Fitting a minibinder to the DNA-binding protein HU

This site on HU, a DNA-binding protein from Thermus thermophilus, mixes oily side chains with polar groups and flexible lysines. An 85-residue helical minibinder has to cover the oily surface without stranding polar atoms away from water. Every structure and change in binding described here is computed, not measured.

Target sequence: AAKKTVTKADLVDQVAQATGLKKKDVKAMVDALLAKVEEALANGSKVQLTGFGTFEVRKRKARTGVKPGTKEKIKIPATQYPAFKPGKALKDKVKK

Starting binder: MKKIEKFTKAYEKGKIKSIKEAARLFKEAMKEFKKELEKAKKNGASKKEIEKIIMKALTVLANMLFFVLEKKYPEAMKEFVNANQ

Here is the predicted structure of the unmutated complex.
């Protein structure tokens, strides 16, 4: 498996190189996308990007855990976290 | 918004074969987005109407980013998808 972490900067560079657009402009577009996703998730909305996937907030159920540094059992309350669900088209691309 | 929809449909159907082709279609879509956004603002379009235009452009961007990821970093693409399923 590949060991390289592909960064936002890597993708910005590749899009700028391919299109001839300035890196600054491509980065601004990427930042705007991420800002829109963050805003929507903070407001409890999903972000469905056709052909790509859906950003959403998911919930973890309450559970029993162990207090750090002890053997004492505690209840861990339900939590929410952001997640991305790849769409069918995207999943199909990686299988091929 | 013909150019924006052209890119999205071609991407979804797997008809884009190279980064050079993707880049050409992406640039056409972005030029159309700029024109449509400027026109909407000049015509006093509502916030909701402007948001729809922006979201379509951001969808094209996301598709372009993942096309690049697929073509240039295929192992990272596989790991990203697997980690989210």
């Amino acid at each position: 498996a590949a060991k390289k972490t592909v960064t936002k900067a890597d993708l910005v560079d590749q899009v700028a190189q391919a299109t001839g657009l300035k890196k600054k402009d491509v980065k601004a577009m990427v930042d705007a996308l991420l800002a829109k996703v963050e805003e929507a998730l903070a407001n409890g909305s999903k972000v469905q990007l056709t052909g790509f996937g859906t950003f959403e907030v998911r919930k973890r159920k309450a559970r029993t855990g162990v207090k750090p540094g002890t053997k004492e059992k505690i209840k861990i309350p339900a939590t929410q976290y952001p997640a991305f669900k790849p769409g069918k088209a995207l999943k199909d691309k990686v299988k091929k | 918004m013909k150019k924006i929809e052209k890119f999205t449909k071609a991407y979804e159907k797997g008809k884009i074969k190279s980064i050079k082709e993707a880049a050409r279609l992406f640039k056409e879509a972005m030029k159309e987005f700029k024109k449509e956004l400027e026109k909407a603002k000049k015509n006093g379009a509502s916030k909701k109407e402007i948001e729809k235009i922006i979201m379509k452009a951001l969808t094209v961007l996301a598709n372009m980013l993942f096309f690049v990821l697929e073509k240039k970093y295929p192992e990272a693409m596989k790991e990203f998808v697997n980690a989210n399923q």

Each mutant is built on, and compared with, the current lead, initially the starting binder. Target residues are marked as HU's; all others are the binder's.

Problem: Near the binder's C-terminus, M77 touches HU's L90 and V94, while V81, N84 and Q85 together cover HU's F84, P86, L90, K91 and V94. What do M77→L, V81→L, N84→S and Q85→F do?

Solution: Predicted binding is about the same, so the lead stays. F85 reaches HU's P86, but the other three lose contact, possibly offsetting it.

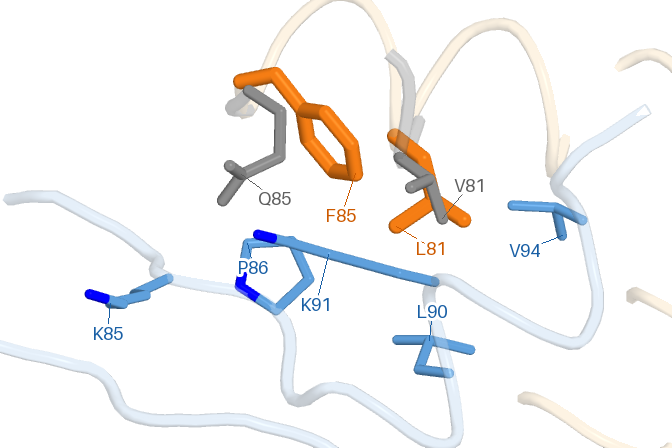
V81→L and Q85→F near HU's P86, L90, K91 and V94, with old side chains gray, new ones orange and target residues blue. The close-ups each come from a single predicted structure, whose polar contacts are dashed; the discussion ignores those that don't recur across predictions.

Problem: A23 rests against HU's A18 and T19, and T59 against HU's L49 and T50. What if A23→S and T59→E join M77→F and N84→K?

Solution: The mutant is predicted to bind worse. It cannot be placed reliably on HU, so contacts offer no explanation.

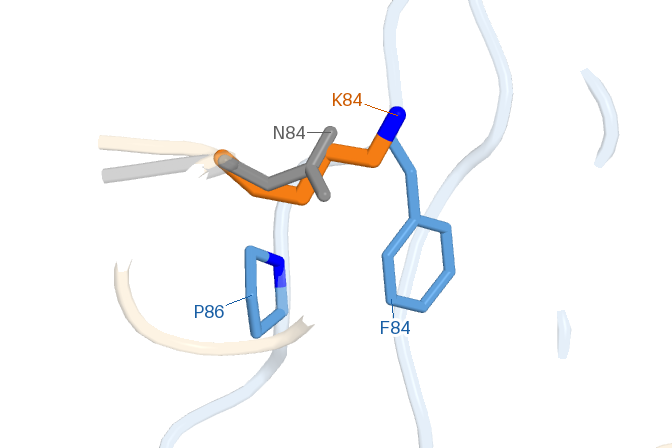
N84→K beside HU's F84 and P86.

Problem: E12 meets HU's T50 and G51, K27 hydrogen-bonds to the backbone of HU's T19, and A76 touches HU's V6. How do E12→N, K27→D and A76→Y fare?

Solution: They bring a large predicted loss, with no dependable bound structure. Aspartate may be too short for the hydrogen bond, or tyrosine too bulky.

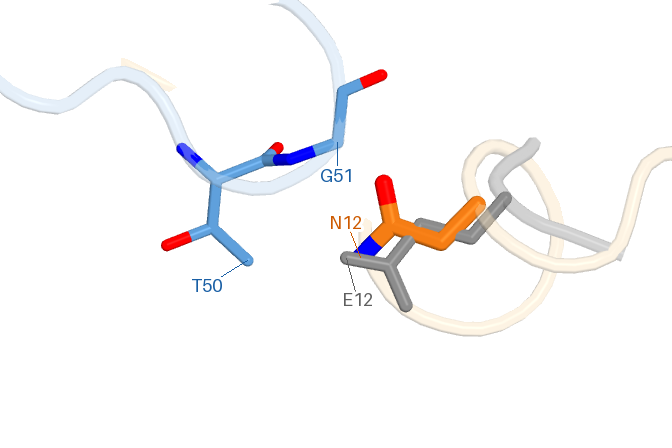
E12→N beside HU's T50 and G51.

Problem: In helix 3, E51 forms a salt bridge with HU's K36, M64 touches HU's V15, and V68 and K72 meet HU's Q14. What follows from E51→W, M64→Q, V68→W and K72→H?

Solution: The set is expected to reduce affinity sharply. The binder's placement is uncertain, though removing a charge pair while making an oily contact polar could be costly.

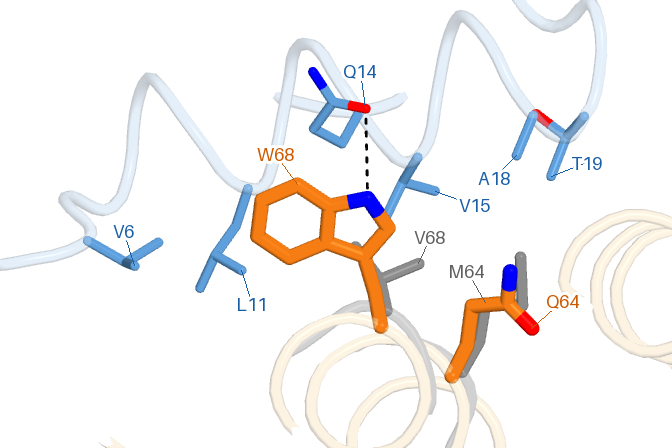
V68→W and M64→Q near HU's L11, Q14, V15 and A18.

Problem: N63 grazes HU's T50, G51 and F52, F66 meets HU's F52 and L90, and Y73 covers HU's K4, V6, L11 and Q14. What about N63→M, F66→W and Y73→M?

Solution: The prediction hardly moves, and the lead stays. M63 touches HU's G51 and W66 keeps the same partners, while M73 retains only HU's V6 and Q14.

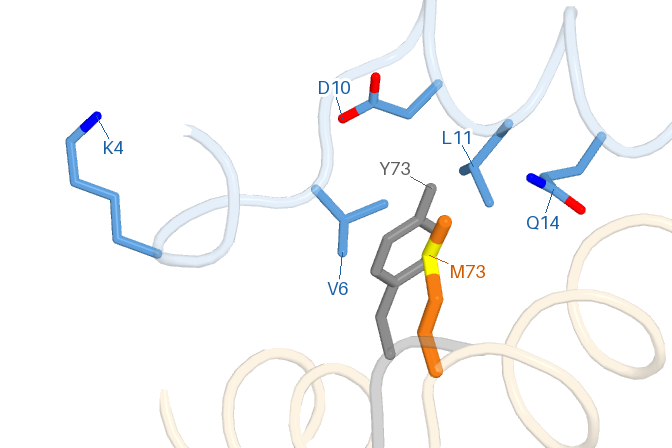
Y73→M near HU's K4, V6, L11 and Q14.

Problem: Y11, in helix 1, only brushes HU's G51, L90 and K93. What does removing its hydroxyl, Y11→F, do?

Solution: The mutant is predicted to bind better and becomes the current lead. F11 has no steady partner, but T8 now touches HU's T50, and N63 hydrogen-bonds to that residue's backbone. The benefit may be indirect, through how the helices settle.

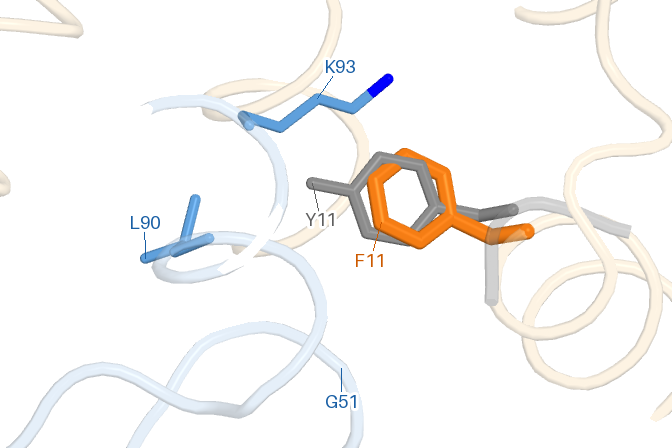
Y11→F near HU's G51, L90 and K93.

Problem: K72 lies against HU's Q14. How does the shorter, neutral replacement K72→N compare?

Solution: It comes out level in the prediction and is not kept. N72 hydrogen-bonds to HU's Q14, perhaps merely replacing bonds to water.

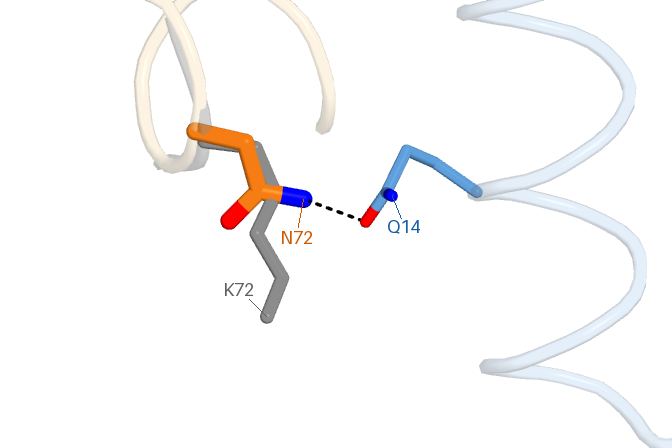
K72→N beside HU's Q14.

Problem: E12 now just skims HU's T50 and G51, E51 pairs with HU's K36, and E75 has no steady target contact. What comes of E12→I, E51→D and E75→D?

Solution: A slight predicted gain makes this the current lead. I12 sits against HU's T50 and G51, D51 keeps the salt bridge, and D75 stays free. Isoleucine's closer fit may contribute, but is not tested alone.

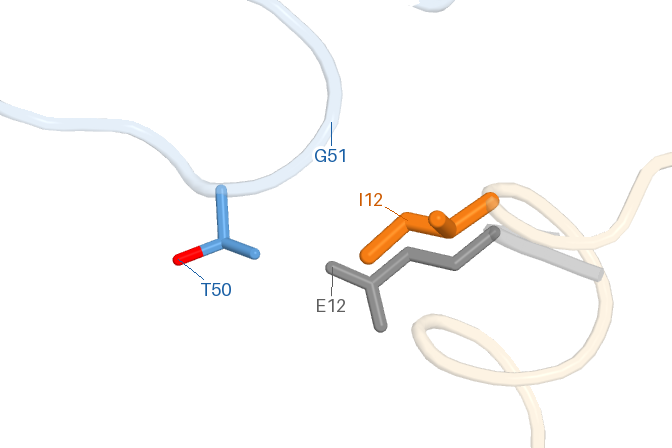
E12→I beside HU's T50 and G51.

Problem: K27, in helix 2, touches HU's T19 and bonds to its backbone. Does K27→R change anything?

Solution: Expected affinity is essentially unchanged, and the lead stands. Arginine, another long hydrogen-bond donor, makes the same contacts.

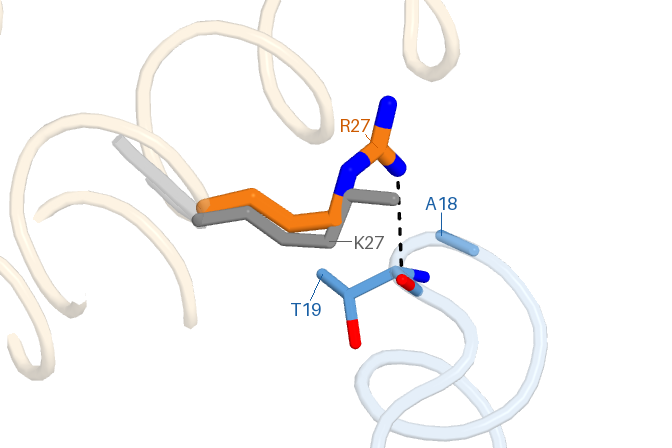
K27→R beside HU's A18 and T19.

Problem: E5 has no steady target partner, and M77 lies against HU's L90 and V94. What happens when E5→D and M77→A accompany K27→R and K72→N?

Solution: This mutant comes out far ahead in the prediction, and all four replacements enter the current lead. R27 and N72 hydrogen-bond as they did singly, D5 stays free, and A77 only grazes HU's V94. F11 now meets HU's L90 and K93, bonding to the latter through its own backbone, while E70 loses its salt bridge to that lysine. Alanine may make room for helix 1 to settle, but no single replacement can be credited.

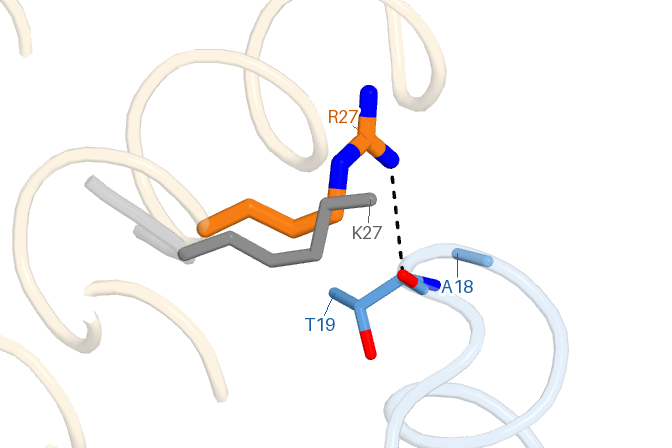
K27→R near HU's A18 and T19.

Problem: L58 touches HU's A32 and L33, L69 meets HU's V6 and L11, and E70 skims HU's K93. Where do the conservative L58→I, L69→I and E70→D land?

Solution: They tie with the lead in the prediction and are set aside. I58 shifts to HU's L33, K36 and L49, I69 loses HU's V6, and D70 pairs with HU's K96, apparently an even trade.

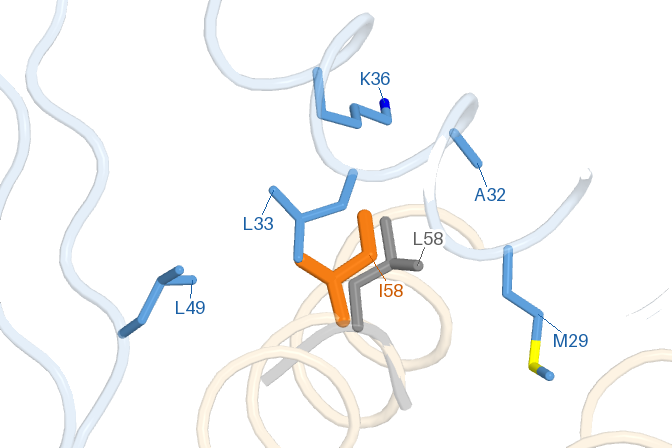
L58→I near HU's A32, L33, K36 and L49.

Problem: T59 touches HU's L49 and T50, A62 faces HU's F52, N63 bonds to the backbone of HU's T50 and F52, and N84 meets HU's F84 and P86. What do T59→F, A62→W, N63→Q and N84→I yield?

Solution: The predicted loss is large. W62 reaches HU's L33, L49, F52 and F55, yet Q63 keeps only the bond to HU's T50, and F11 loses its backbone bond. The added bulk may wedge neighboring contacts apart.

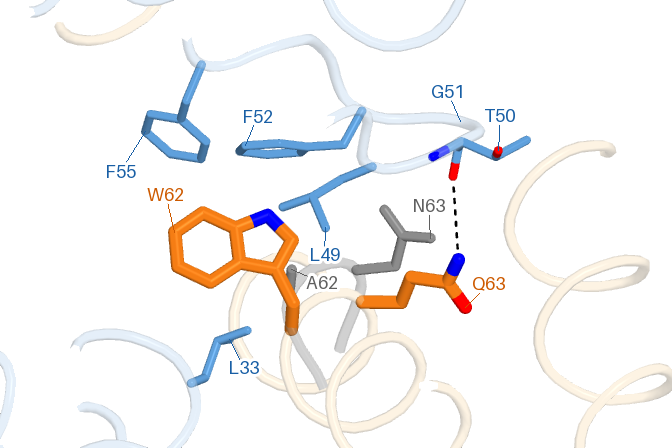
A62→W and N63→Q near HU's L33, L49, T50, F52 and F55.

Problem: R27 bonds to HU's T19, L58 meets HU's A32 and L33, and V68 touches HU's Q14 and V15. How do R27→S, L58→Y and V68→Y fare with N84→V?

Solution: The mutant comes out behind in the prediction. Both tyrosines reach more of HU, but S27 makes no backbone bond and D51's salt bridge disappears. These polar losses may outweigh the extra coverage.

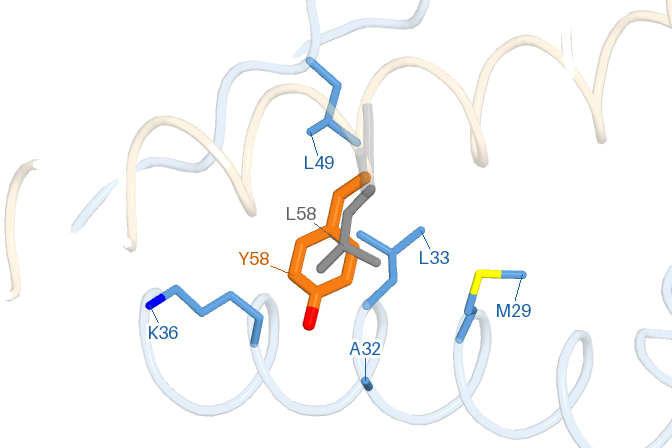
L58→Y near HU's A32, L33 and K36.

Problem: N72 hydrogen-bonds to HU's Q14. What does one more methylene, N72→Q, do?

Solution: Predicted binding holds steady, and N72 stays. Glutamine keeps the bond and also leans on HU's Q14, so either amide seems to fit.

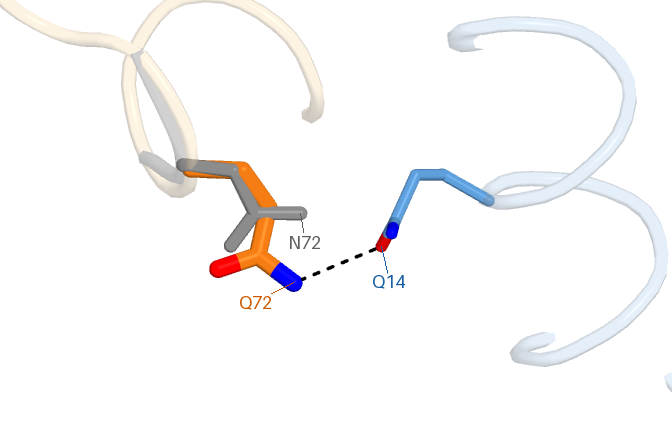
N72→Q beside HU's Q14.

Problem: L69 covers HU's V6 and L11, A77 grazes HU's V94, and V81 nestles among HU's P86, L90, K91 and V94. What results from L69→A, A77→L and V81→L?

Solution: The mutant is predicted to bind far worse. L77 reaches HU's V94, L81 keeps only HU's P86 and V94, and A69 scarcely reaches HU's L11. Both leucines appear in the first mutant without net cost, so a gap at 69 is a suspect, although the lead has since changed.

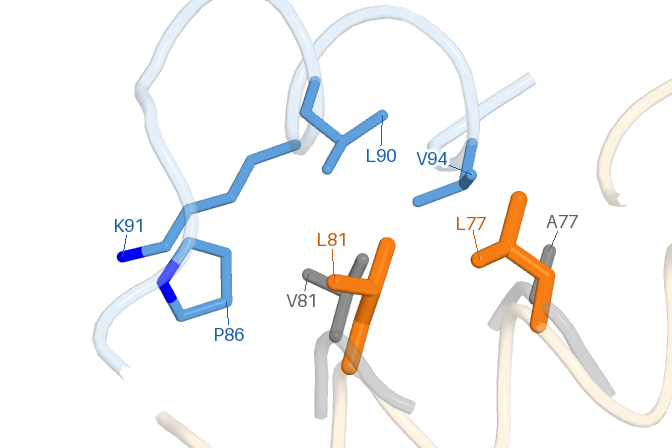
V81→L and A77→L near HU's P86, L90, K91 and V94.

Problem: K3 has no steady target contact, T8 touches HU's T50, and D51 pairs with HU's K36. What about K3→Y, T8→N and D51→E?

Solution: No clear change is predicted, so the lead remains. Neither Y3 nor N8 holds on to HU and E51 keeps the bridge, suggesting that T8's contact is minor and either acid serves.

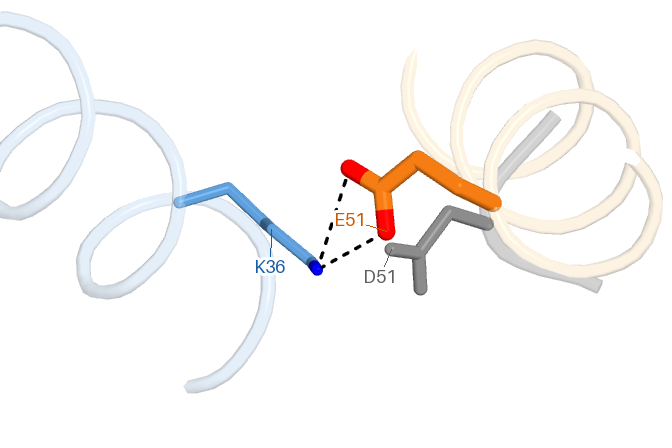
D51→E beside HU's K36.

Problem: F26 covers HU's T19 and L21, N63 and N72 hydrogen-bond to HU, and N84 meets HU's F84 and P86. What follows from F26→G, N63→Y, N72→S and N84→I?

Solution: They are expected to reduce affinity greatly, and no trustworthy complex emerges. Glycine may leave a hole and loosen helix 2, while tyrosine may not reproduce asparagine's backbone bonds.

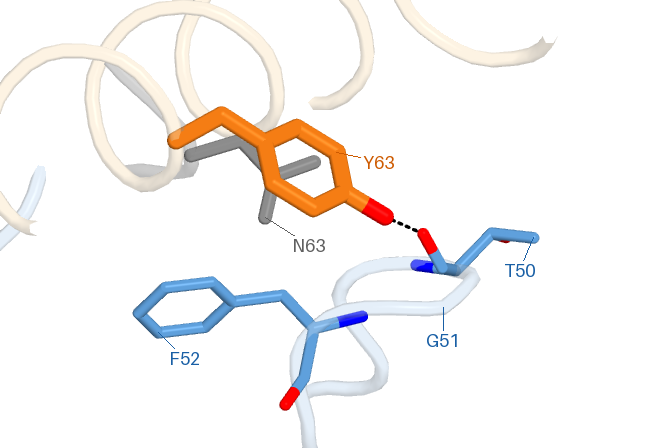
N63→Y beside HU's T50, G51 and F52.

The best design carries E5→D, Y11→F, E12→I, K27→R, E51→D, K72→N, E75→D and M77→A. It is predicted to bind far better than the start, with a confidently modelled interface.

Final binder: MKKIDKFTKAFIKGKIKSIKEAARLFREAMKEFKKELEKAKKNGASKKEIDKIIMKALTVLANMLFFVLEKNYPDAAKEFVNANQ

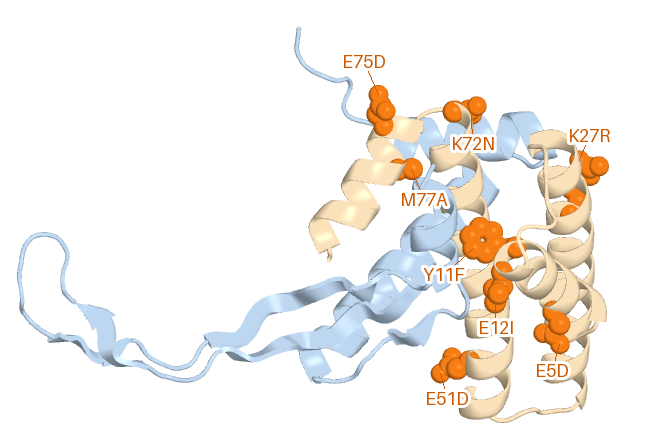
The final complex, with HU pale blue, the binder pale orange and side chains that differ from the start as orange spheres.

The predictions favor an oily face on helix 3: L58 and L61 against HU's L33, L65 and L69 against HU's L11, and small A62 and aromatic F66 against HU's F52. On the flanks, F26 covers HU's T19 and L21, F80 meets HU's F84, and V81 meets HU's P86 and V94. Phenylalanine is preferred to tyrosine at 11, while nonpolar I12 and small A77 are supported only in combination with other replacements.

Around this core, the favored designs have a long hydrogen-bond donor at 27, an acid at 51 for HU's K36, asparagine at 63 for HU's backbone, and an amide at 72 for HU's Q14. Judging from combined replacements, the predictions argue against crowding 59 and 62, putting large aromatics at 68, shortening 27, or stripping the oily side chains from 26 and 69.